Interviewer: The binder covers a patch of loops, strands and a helix on the ribosomal silencing factor RsfS from a Chloroflexota bacterium.

The target is: MSTNSELNNSDLLLNANIDIAHNAVDILADRQVSDIVLLDLTELSAFADYFVIGTVDNIRQARAVIDSIQKNLQINGTRIRPEGDPESGWVLMDTQDGLIIHLFSLDTRYHYDLEGLWSHGKEIVRVQ

The starting nanobody is: QVQLQESGGGLVQAGGSLRLSCAASGTTISNRVMGWYRQAPGKQREWVAGINSYGNTDYADFVKGRFTISRDNAKNTVFLQMNSLKPEDTAVYYCNRQGYGGKGSDGPWGKGTQVTVSS

Co-folded model of the target and the binder:
């Protein structure tokens, strides 16, 4: 058994990536985001490891979630830069650590159907 | 301070091969989605290849079958093996963290490494 300083750092960091994804699910759940899905894209996408997808009821909730993610999600020094805006019904938060967080209004979620597009991905978690 | 150091470029004849390296210091890149980009004179920087944290890869159509991206997380390094090089591959090559959809990071970018392919 190797010490942490001598360990295969890639194995430790990959485990941390899934832990970060679970933390994002918890933050969304704490903010009453509905229908939260964690998708495993590690074998499907060169652009992401995981998606976290959730539905927000209104712009105020979306902004509160964005703020909570920016303050409470521990990532390796990377500042999260949201794309889109709550008024459009779709906000994308790229952690640049392999996790992409998608916040949708209900109508926009149904319209774009990212879960269907990535249906070959393994659903790790679903929180209604 | 985060630094990305590209190396391995040079002058090569058409049909030849080069292996580019991207070493990172001041940060660990093993948990990051990484990409290679290139910029020819008078053109915009364009995505070439990407690799997620788990080693899954994708390539721009213009390099498929000729280039291979790989990573060695223990060395904090990403590689681009370039085979069957063509004069149109002439460019400065850069590595960086890769955003969703192949967008480059806001920064920092390295100085890149020049690849020149003669006919």
């Amino acid at each position: 058994m190797s010490t942490n300083s001598e360990l295969n750092n890639s194995d430790l960091l990959l485990n941390a990536n899934i832990d970060i994804a679970h933390n994002a699910v918890d933050i969304l759940a704490d903010r009453q985001v509905s229908d939260i899905v964690l998708l495993d894209l590690t074998e499907l996408s060169a652009f992401a490891d995981y998606f976290v997808i959730g539905t927000v009821d209104n712009i105020r909730q979306a902004r509160a979630v964005i703020d909570s993610i920016q303050k409470n999600l521990q990532i390796n020094g990377t500042r999260i830069r949201p794309e889109g805006d709550p008024e459009s019904g779709w906000v994308l938060m790229d952690t640049q650590d392999g996790l992409i967080i998608h916040l949708f209004s209900l109508d926009t979620r149904y319209h774009y159907d990212l879960e269907g597009l990535w249906s070959h991905g393994k659903e790790i978690v679903r929180v209604q | 301070q985060v630094q990305l150091q590209e190396s391995g470029g040079g002058l090569v004849q058409a049909g030849g091969s080069l292996r580019l390296s991207c070493a990172a210091s001041g940060t660990t890149i093993s948990n990051r989605v990484m990409g290679w980009y290139r910029q020819a004179p008078g053109k915009q920087r364009e995505w070439v290849a990407g690799i997620n944290s788990y080693g899954n890869t994708d390539y721009a159509d213009f390099v498929k079958g000729r280039f291979t991206i790989s990573r060695d997380n223990a060395k904090n390094t990403v590689f681009l093996q370039m085979n069957s090089l063509k004069p149109e591959d002439t460019a400065v090559y850069y590595c960086n963290r890769q955003g969703y959809g192949g967008k480059g990071s806001d920064g920092p970018w390295g100085k890149g490494t020049q690849v020149t392919v003669s006919s």

How do they meet?

Designer: Numbering each chain sequentially, the nanobody's CDR1 lies by the target's Leu13 and Asn17, CDR2 follows the target loop from Thr42 to Asp49, and CDR3 reaches the target's Phe47, Arg81 and Glu83. Every structure and binding outcome here is computed, with nothing measured. Each variant is compared with the parent, the best design so far.

Interviewer: What is the predicted effect of tryptophan in place of the nanobody's Gly101?

Designer: Negative. This CDR3 glycine only grazes the target's Phe47, and the variant has no reliable pose. The loop may lack room for so large a ring.

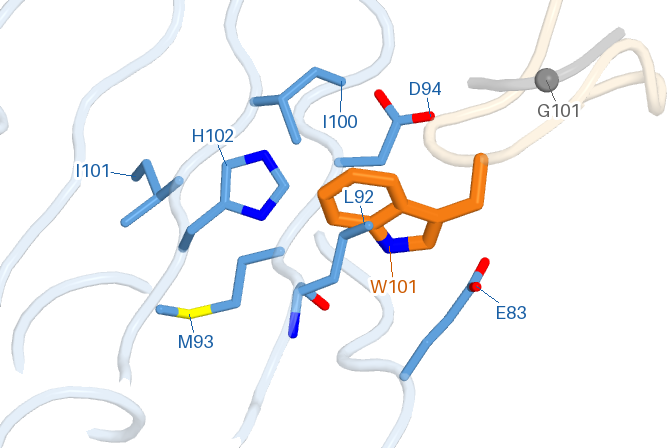
Tryptophan in place of Gly101, laid onto the parent's pose near target Leu92, Asp94 and Ile100, with the old side chain gray, the new orange and target residues blue. Here and below, any dashes link polar atoms that lie close in one sampled model; the text goes by what most predictions agree on, which may be fewer bonds.

Interviewer: With arginine in place of Gly99 and isoleucine in place of Gly104, is binding predicted to be more or less avid?

Designer: More avid, so this becomes the parent. In CDR3, Gly99 hardly meets the target, while arginine forms a salt bridge with its Glu83. Position 104 makes no lasting contact either way, and the binder's Ser105 loses its hydrogen bond to target Gln96. The new charge pair is a plausible cause, though the mutations come together.

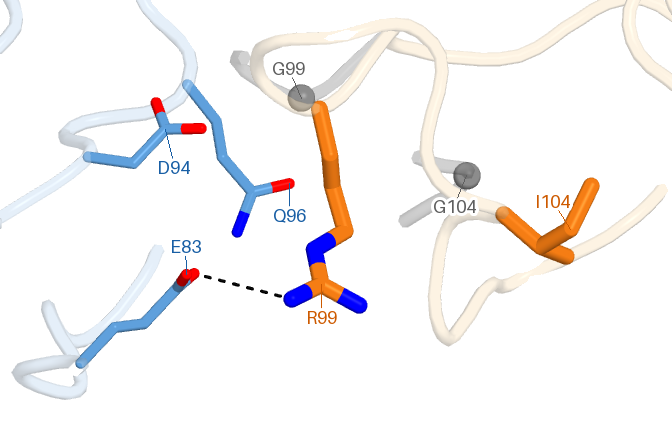
Arginine in place of Gly99 and isoleucine in place of Gly104, with target Glu83, Asp94 and Gln96.

Interviewer: Do threonine in place of Asn31 and arginine in place of Lys103 make a predicted gain-of-binding variant?

Designer: No, it loses heavily. In the parent, the backbone of CDR1's Asn31 hydrogen-bonds to target Asn17, and CDR3's Lys103 pairs with target Glu83. Both links look possible after mutation, yet no credible pose emerges, so the contacts leave this unexplained.

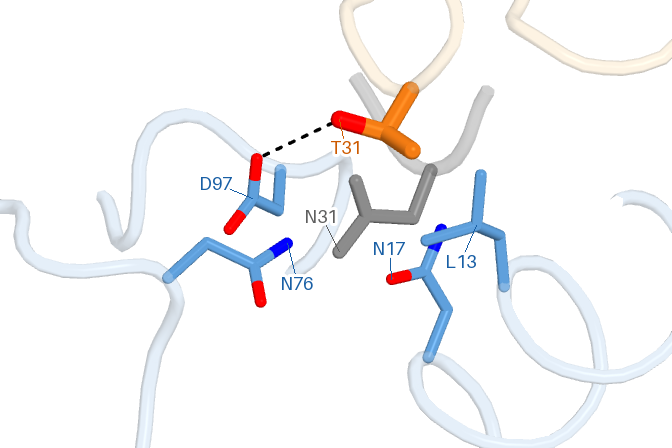
Threonine in place of Asn31, with target Leu13 and Asn17.

Interviewer: With proline in place of Tyr54 and alanine in place of Asn56, is the modelled hold tighter?

Designer: Seemingly not; it loosens greatly, and the placement becomes uncertain. In CDR2, Tyr54 lies against the target's Leu14, Thr42, Asp49 and Tyr50, while Asn56 hydrogen-bonds to the backbone of target Ser45. Small side chains probably cannot cover that surface, and proline may also distort the loop.

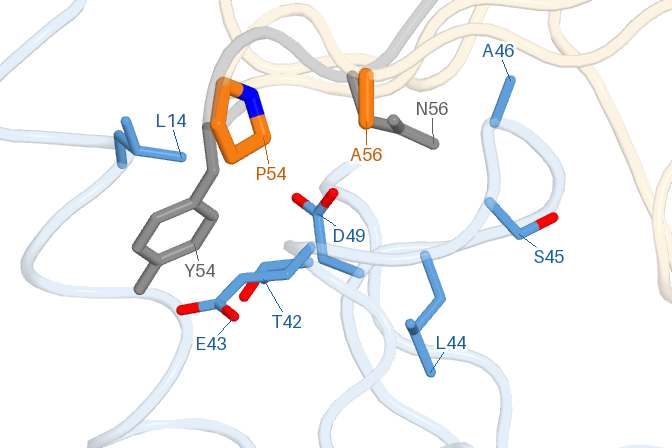
Proline in place of Tyr54 and alanine in place of Asn56, with target Leu14, Thr42, Ser45 and Asp49.

Interviewer: What is the computed effect of serine in place of Asn31?

Designer: Neutral, and the parent stays. Serine keeps the hydrogen bond to target Asn17, which comes from the binder's backbone and so needs no particular side chain. The binder's Ser53 and Tyr54 each lose a hydrogen bond, at little apparent cost.

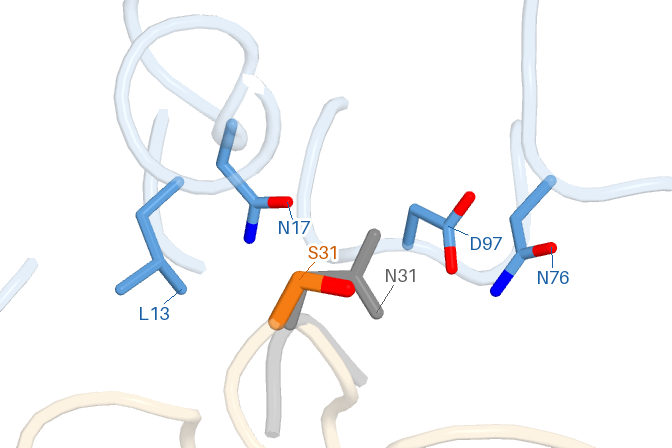
Serine in place of Asn31, with target Leu13 and Asn17.

Interviewer: Is a variant with methionine in place of Val33 and leucine in place of Asp58 expected to bind more or less avidly?

Designer: Much less avidly. CDR1's Val33 rests on target Phe47, and methionine extends to the target's Ala48, Asp49 and Gly98. In CDR2, leucine settles against the target loop that Asp58 only brushes. But the binder's Asn52 loses its hold on target Ser45 and Ala46, so the added bulk may displace more useful contacts.

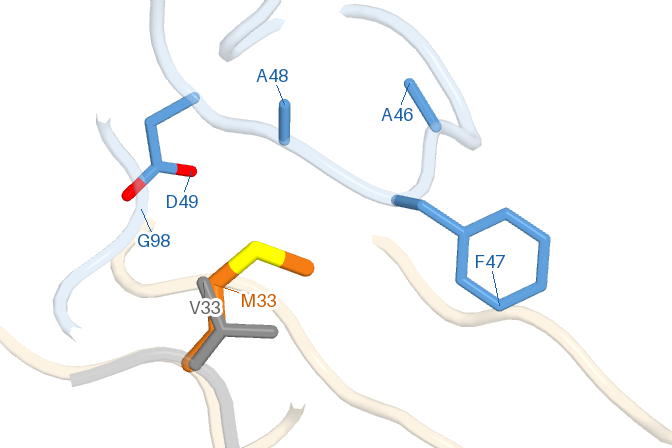
Methionine in place of Val33, with target Phe47, Ala48, Asp49 and Gly98.

Interviewer: Should phenylalanine in place of Asn56 count as a predicted gain?

Designer: Yes, it gains binding and is carried forward. Asparagine touches the target's Glu43 and Ser45, hydrogen-bonding to the latter's backbone. The ring gives up that bond but spans Glu43, Leu44, Ser45 and Ala46. Broad coverage of this target loop seems worth more than one polar link.

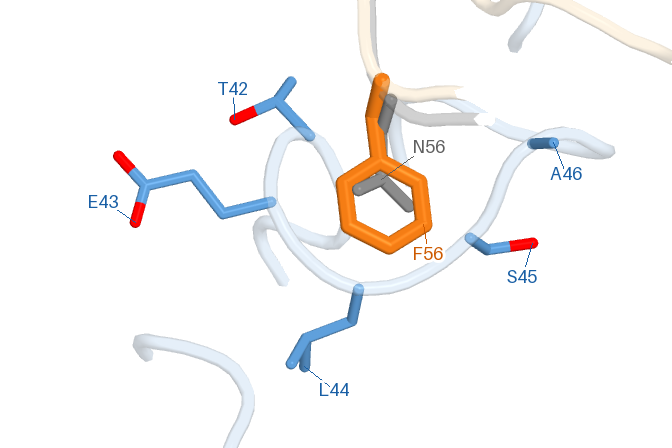
Phenylalanine in place of Asn56, with target Glu43 through Ala46.

Interviewer: Do proline in place of Val33 and leucine in place of Gly102 tighten the predicted grip?

Designer: Seemingly not; it loosens. Proline keeps valine's contact with target Phe47 and adds Ala48 and Gly98, while CDR3's position 102 trades a glancing touch on Phe47 for one on target Glu83. The binder's Arg97 loses its hydrogen bond to target Thr78, perhaps because the loops shift.

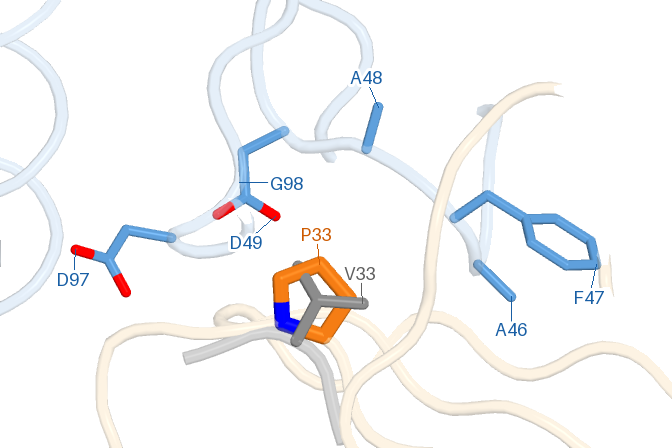
Proline in place of Val33, with target Phe47, Ala48 and Gly98.

Interviewer: What effect is predicted for threonine in place of Val33 with asparagine in place of Tyr54?

Designer: Strongly negative, with no dependable pose. Threonine brings a hydroxyl to where valine meets target Phe47, and asparagine removes the ring that lies on the target's Thr42, Asp49 and Tyr50. Either could weaken the packing.

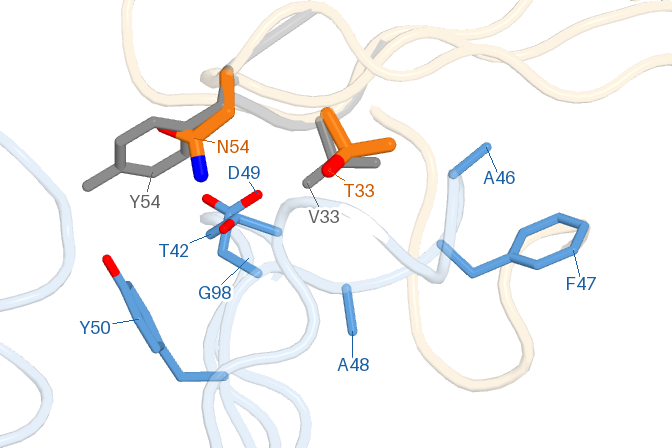
Asparagine in place of Tyr54 and threonine in place of Val33, laid onto the parent's pose near target Phe47, Asp49 and Tyr50.

Interviewer: With valine in place of Thr28 and lysine in place of Arg32, is modelled binding more or less avid?

Designer: More avid, and both CDR1 mutations are kept. In the parent, Thr28 has no stable partner, whereas valine sits against the target's Leu13, a hydrophobic match. Lysine simply rests on target Asp97, giving up arginine's salt bridge there and its hydrogen bond to target Asn76. The binder's Asn31 adds a hydrogen bond to target Asn17. A closer fit along the helix may outweigh the losses, but neither mutation can be credited alone.

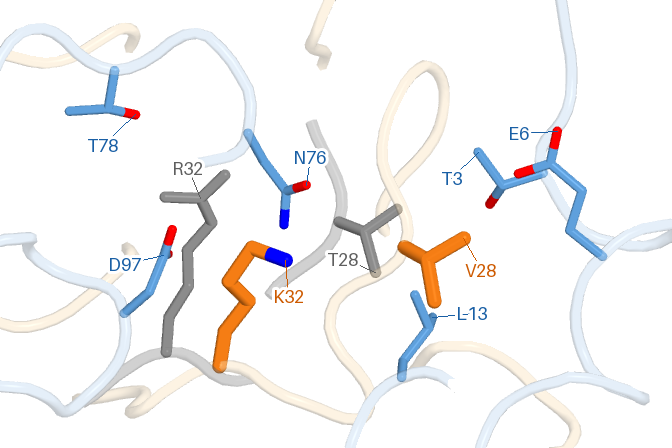
Lysine in place of Arg32 and valine in place of Thr28, with target Leu13, Asn76 and Asp97.

Interviewer: Is leucine in place of Phe56 a gain-of-binding mutation in the predictions?

Designer: No, it loses binding. Leucine still covers target Glu43 through Ser45 but misses Ala46, and the binder's Tyr54 no longer packs against target Tyr50. Hydrophobicity alone appears insufficient; the ring's reach probably matters.

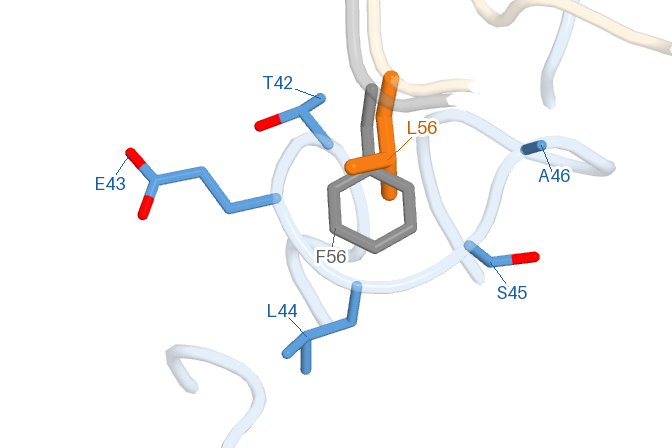
Leucine in place of Phe56, with target Glu43 through Ala46.

Interviewer: With asparagine in place of Phe56 and isoleucine in place of Arg99, is a tighter hold expected?

Designer: Seemingly not; the grip weakens. Asparagine recovers its hydrogen bond to target Ser45 but loses Ala46. Isoleucine removes a like-charge encounter with target Arg81, along with the salt bridge to Glu83. Asparagine has already fared worse than phenylalanine here, so isoleucine's share is unclear.

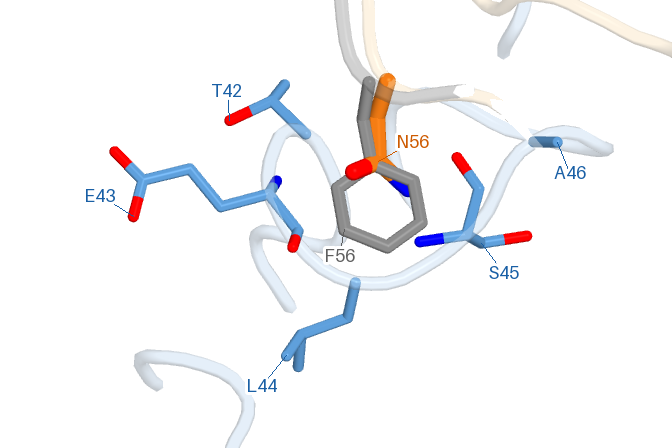
Asparagine in place of Phe56, with target Glu43 through Ala46.

Interviewer: What is the modelled effect of histidine in place of Ser53?

Designer: Strongly negative. This CDR2 serine hydrogen-bonds to target Asp49 through both backbone and side chain, and the variant finds no convincing pose. A small hydroxyl suits that close approach to a carboxylate, where a ring probably cannot fit.

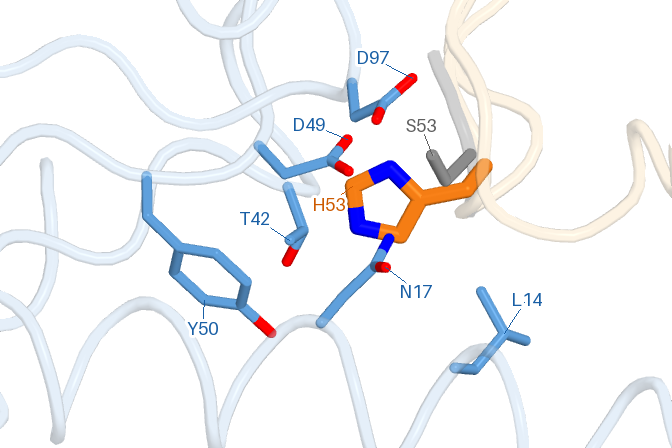
Histidine in place of Ser53, laid onto the parent's pose near target Asn17 and Asp49.

Interviewer: Do glutamine in place of Phe56 and asparagine in place of Arg97 give more or less avid binding in the model?

Designer: Far less avid, with no trustworthy pose. The ring over the target loop goes, as does the CDR3 arginine that hydrogen-bonds to target Thr78 and pairs with target Asp97. Asparagine is shorter and uncharged, so both sites may suffer.

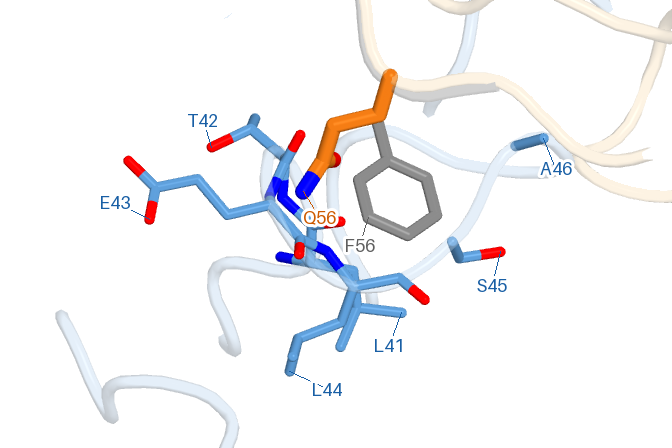
Glutamine in place of Phe56, laid onto the parent's pose near target Glu43 through Ala46.

Interviewer: Is a gain predicted for tyrosine in place of Val33 with phenylalanine in place of Tyr100?

Designer: No, a large loss, and the pose is unresolved. CDR3's Tyr100 nestles among the target's Phe47, Ala48, Phe51 and Ile100, its backbone bonded to target Asp94. Phenylalanine could in principle do the same, so crowding at position 33, beside Phe47, is the likelier explanation, though unproven.

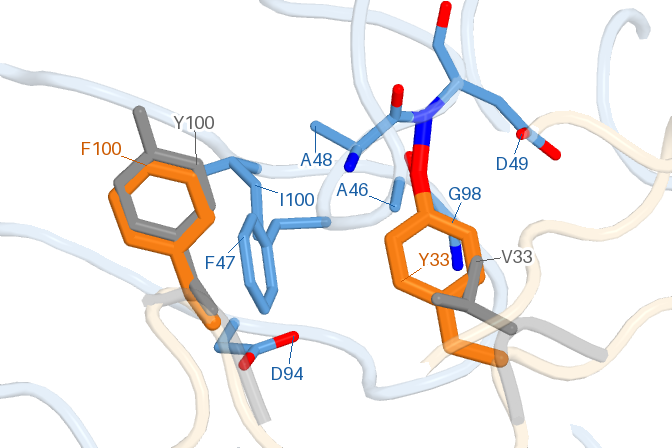
Phenylalanine in place of Tyr100 and tyrosine in place of Val33, with target Phe47, Asp94 and Ile100.

Interviewer: Do tyrosine in place of Asn52 and tryptophan in place of Phe56 hold the target more tightly in the predictions?

Designer: Seemingly not; the grip is far looser, without a settled pose. CDR2's Asn52 hydrogen-bonds to the backbone of the target's Thr42 and Ser45. Tyrosine is unlikely to reproduce that geometry, and two enlarged side chains may crowd the same loop.

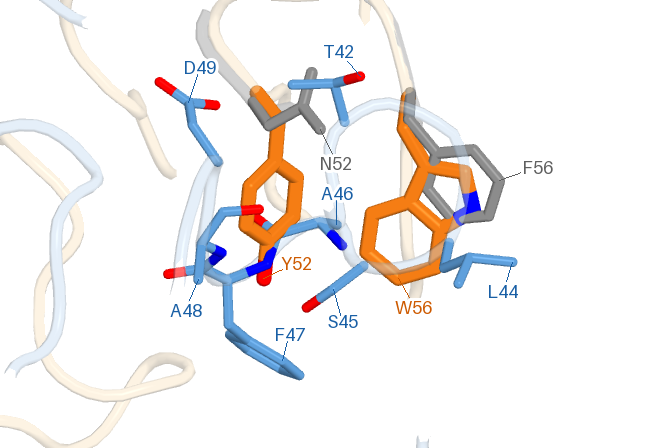
Tyrosine in place of Asn52 and tryptophan in place of Phe56, laid onto the parent's pose near target Thr42, Ser45 and Ala46.

Interviewer: What is the expected effect of tyrosine in place of Val33 with asparagine in place of Phe56?

Designer: Strongly negative, and the binder cannot be placed reliably. Asn56 covers less of the target loop but allows a pose in other designs, so suspicion falls again on a bulky tyrosine where valine meets target Phe47.

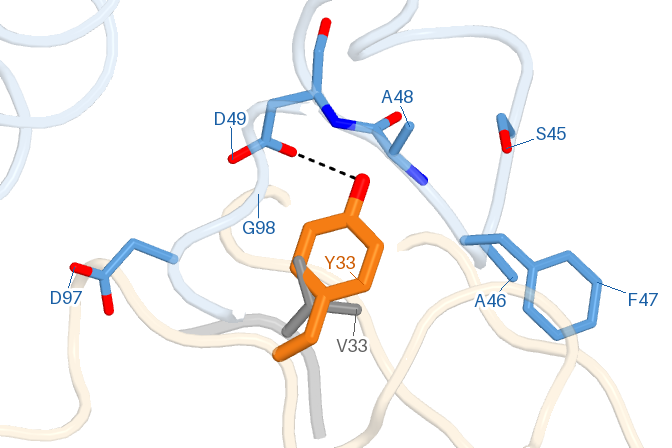
Tyrosine in place of Val33, with target Phe47, Ala48 and Asp49.

Interviewer: With alanine in place of Tyr54 and isoleucine in place of Asp106, is predicted binding more or less avid?

Designer: Much less avid, with no clear pose. Alanine cannot replace the ring's packing or its hydrogen bond to target Tyr50, and isoleucine cannot form the CDR3 aspartate's salt bridge with target Arg81. Either loss could be responsible.

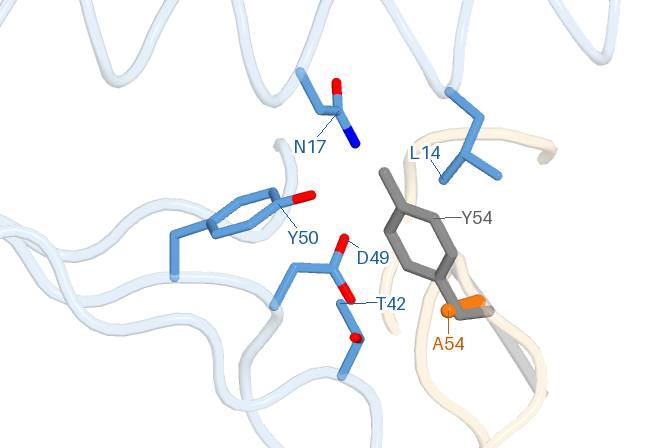
Alanine in place of Tyr54, with target Leu14, Thr42, Asp49 and Tyr50.

Interviewer: Which design comes out best overall?

Designer: The one carrying Val28, Lys32, Phe56, Arg99 and Ile104. It is predicted to bind far better than the start, though its modelled interface is only moderately certain.

Its sequence is: QVQLQESGGGLVQAGGSLRLSCAASGTVISNKVMGWYRQAPGKQREWVAGINSYGFTDYADFVKGRFTISRDNAKNTVFLQMNSLKPEDTAVYYCNRQRYGGKISDGPWGKGTQVTVSS

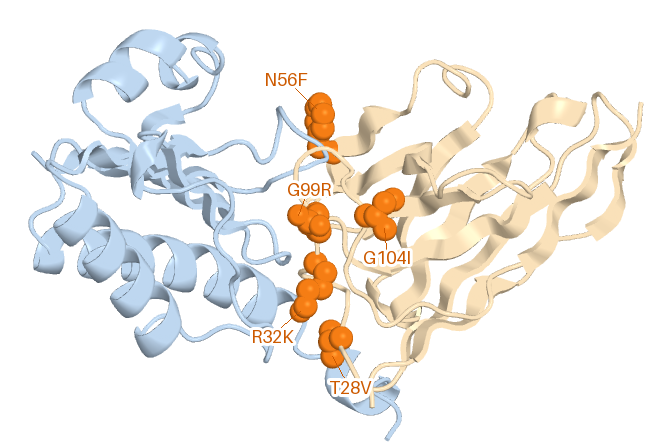
The whole final complex, with the target pale blue, the binder pale orange and side chains that differ from the start as orange spheres.

Interviewer: What does this target want from a binder?

Designer: The predictions favor a close CDR2 fit to the target loop from Thr42 to Asp49: Asn52 for backbone hydrogen bonds, a small Ser53 at Asp49, and aromatic rings at binder positions 54 and 56. The target's Phe47 is met by the binder's compact Val33, framework Trp47, Gln98 and Tyr100. Around these, the best design sets Val28 against target Leu13 and matches charges, with binder Arg97 to target Asp97, Arg99 and Lys103 to target Glu83, and Asp106 to target Arg81.

The predictions argue against bulk at binder positions 53 and 101 and against leucine or asparagine at 56. Changes at 33, 52 and 54 also fare poorly, though always alongside another mutation. Extra contacts seem to help only when the central fit survives.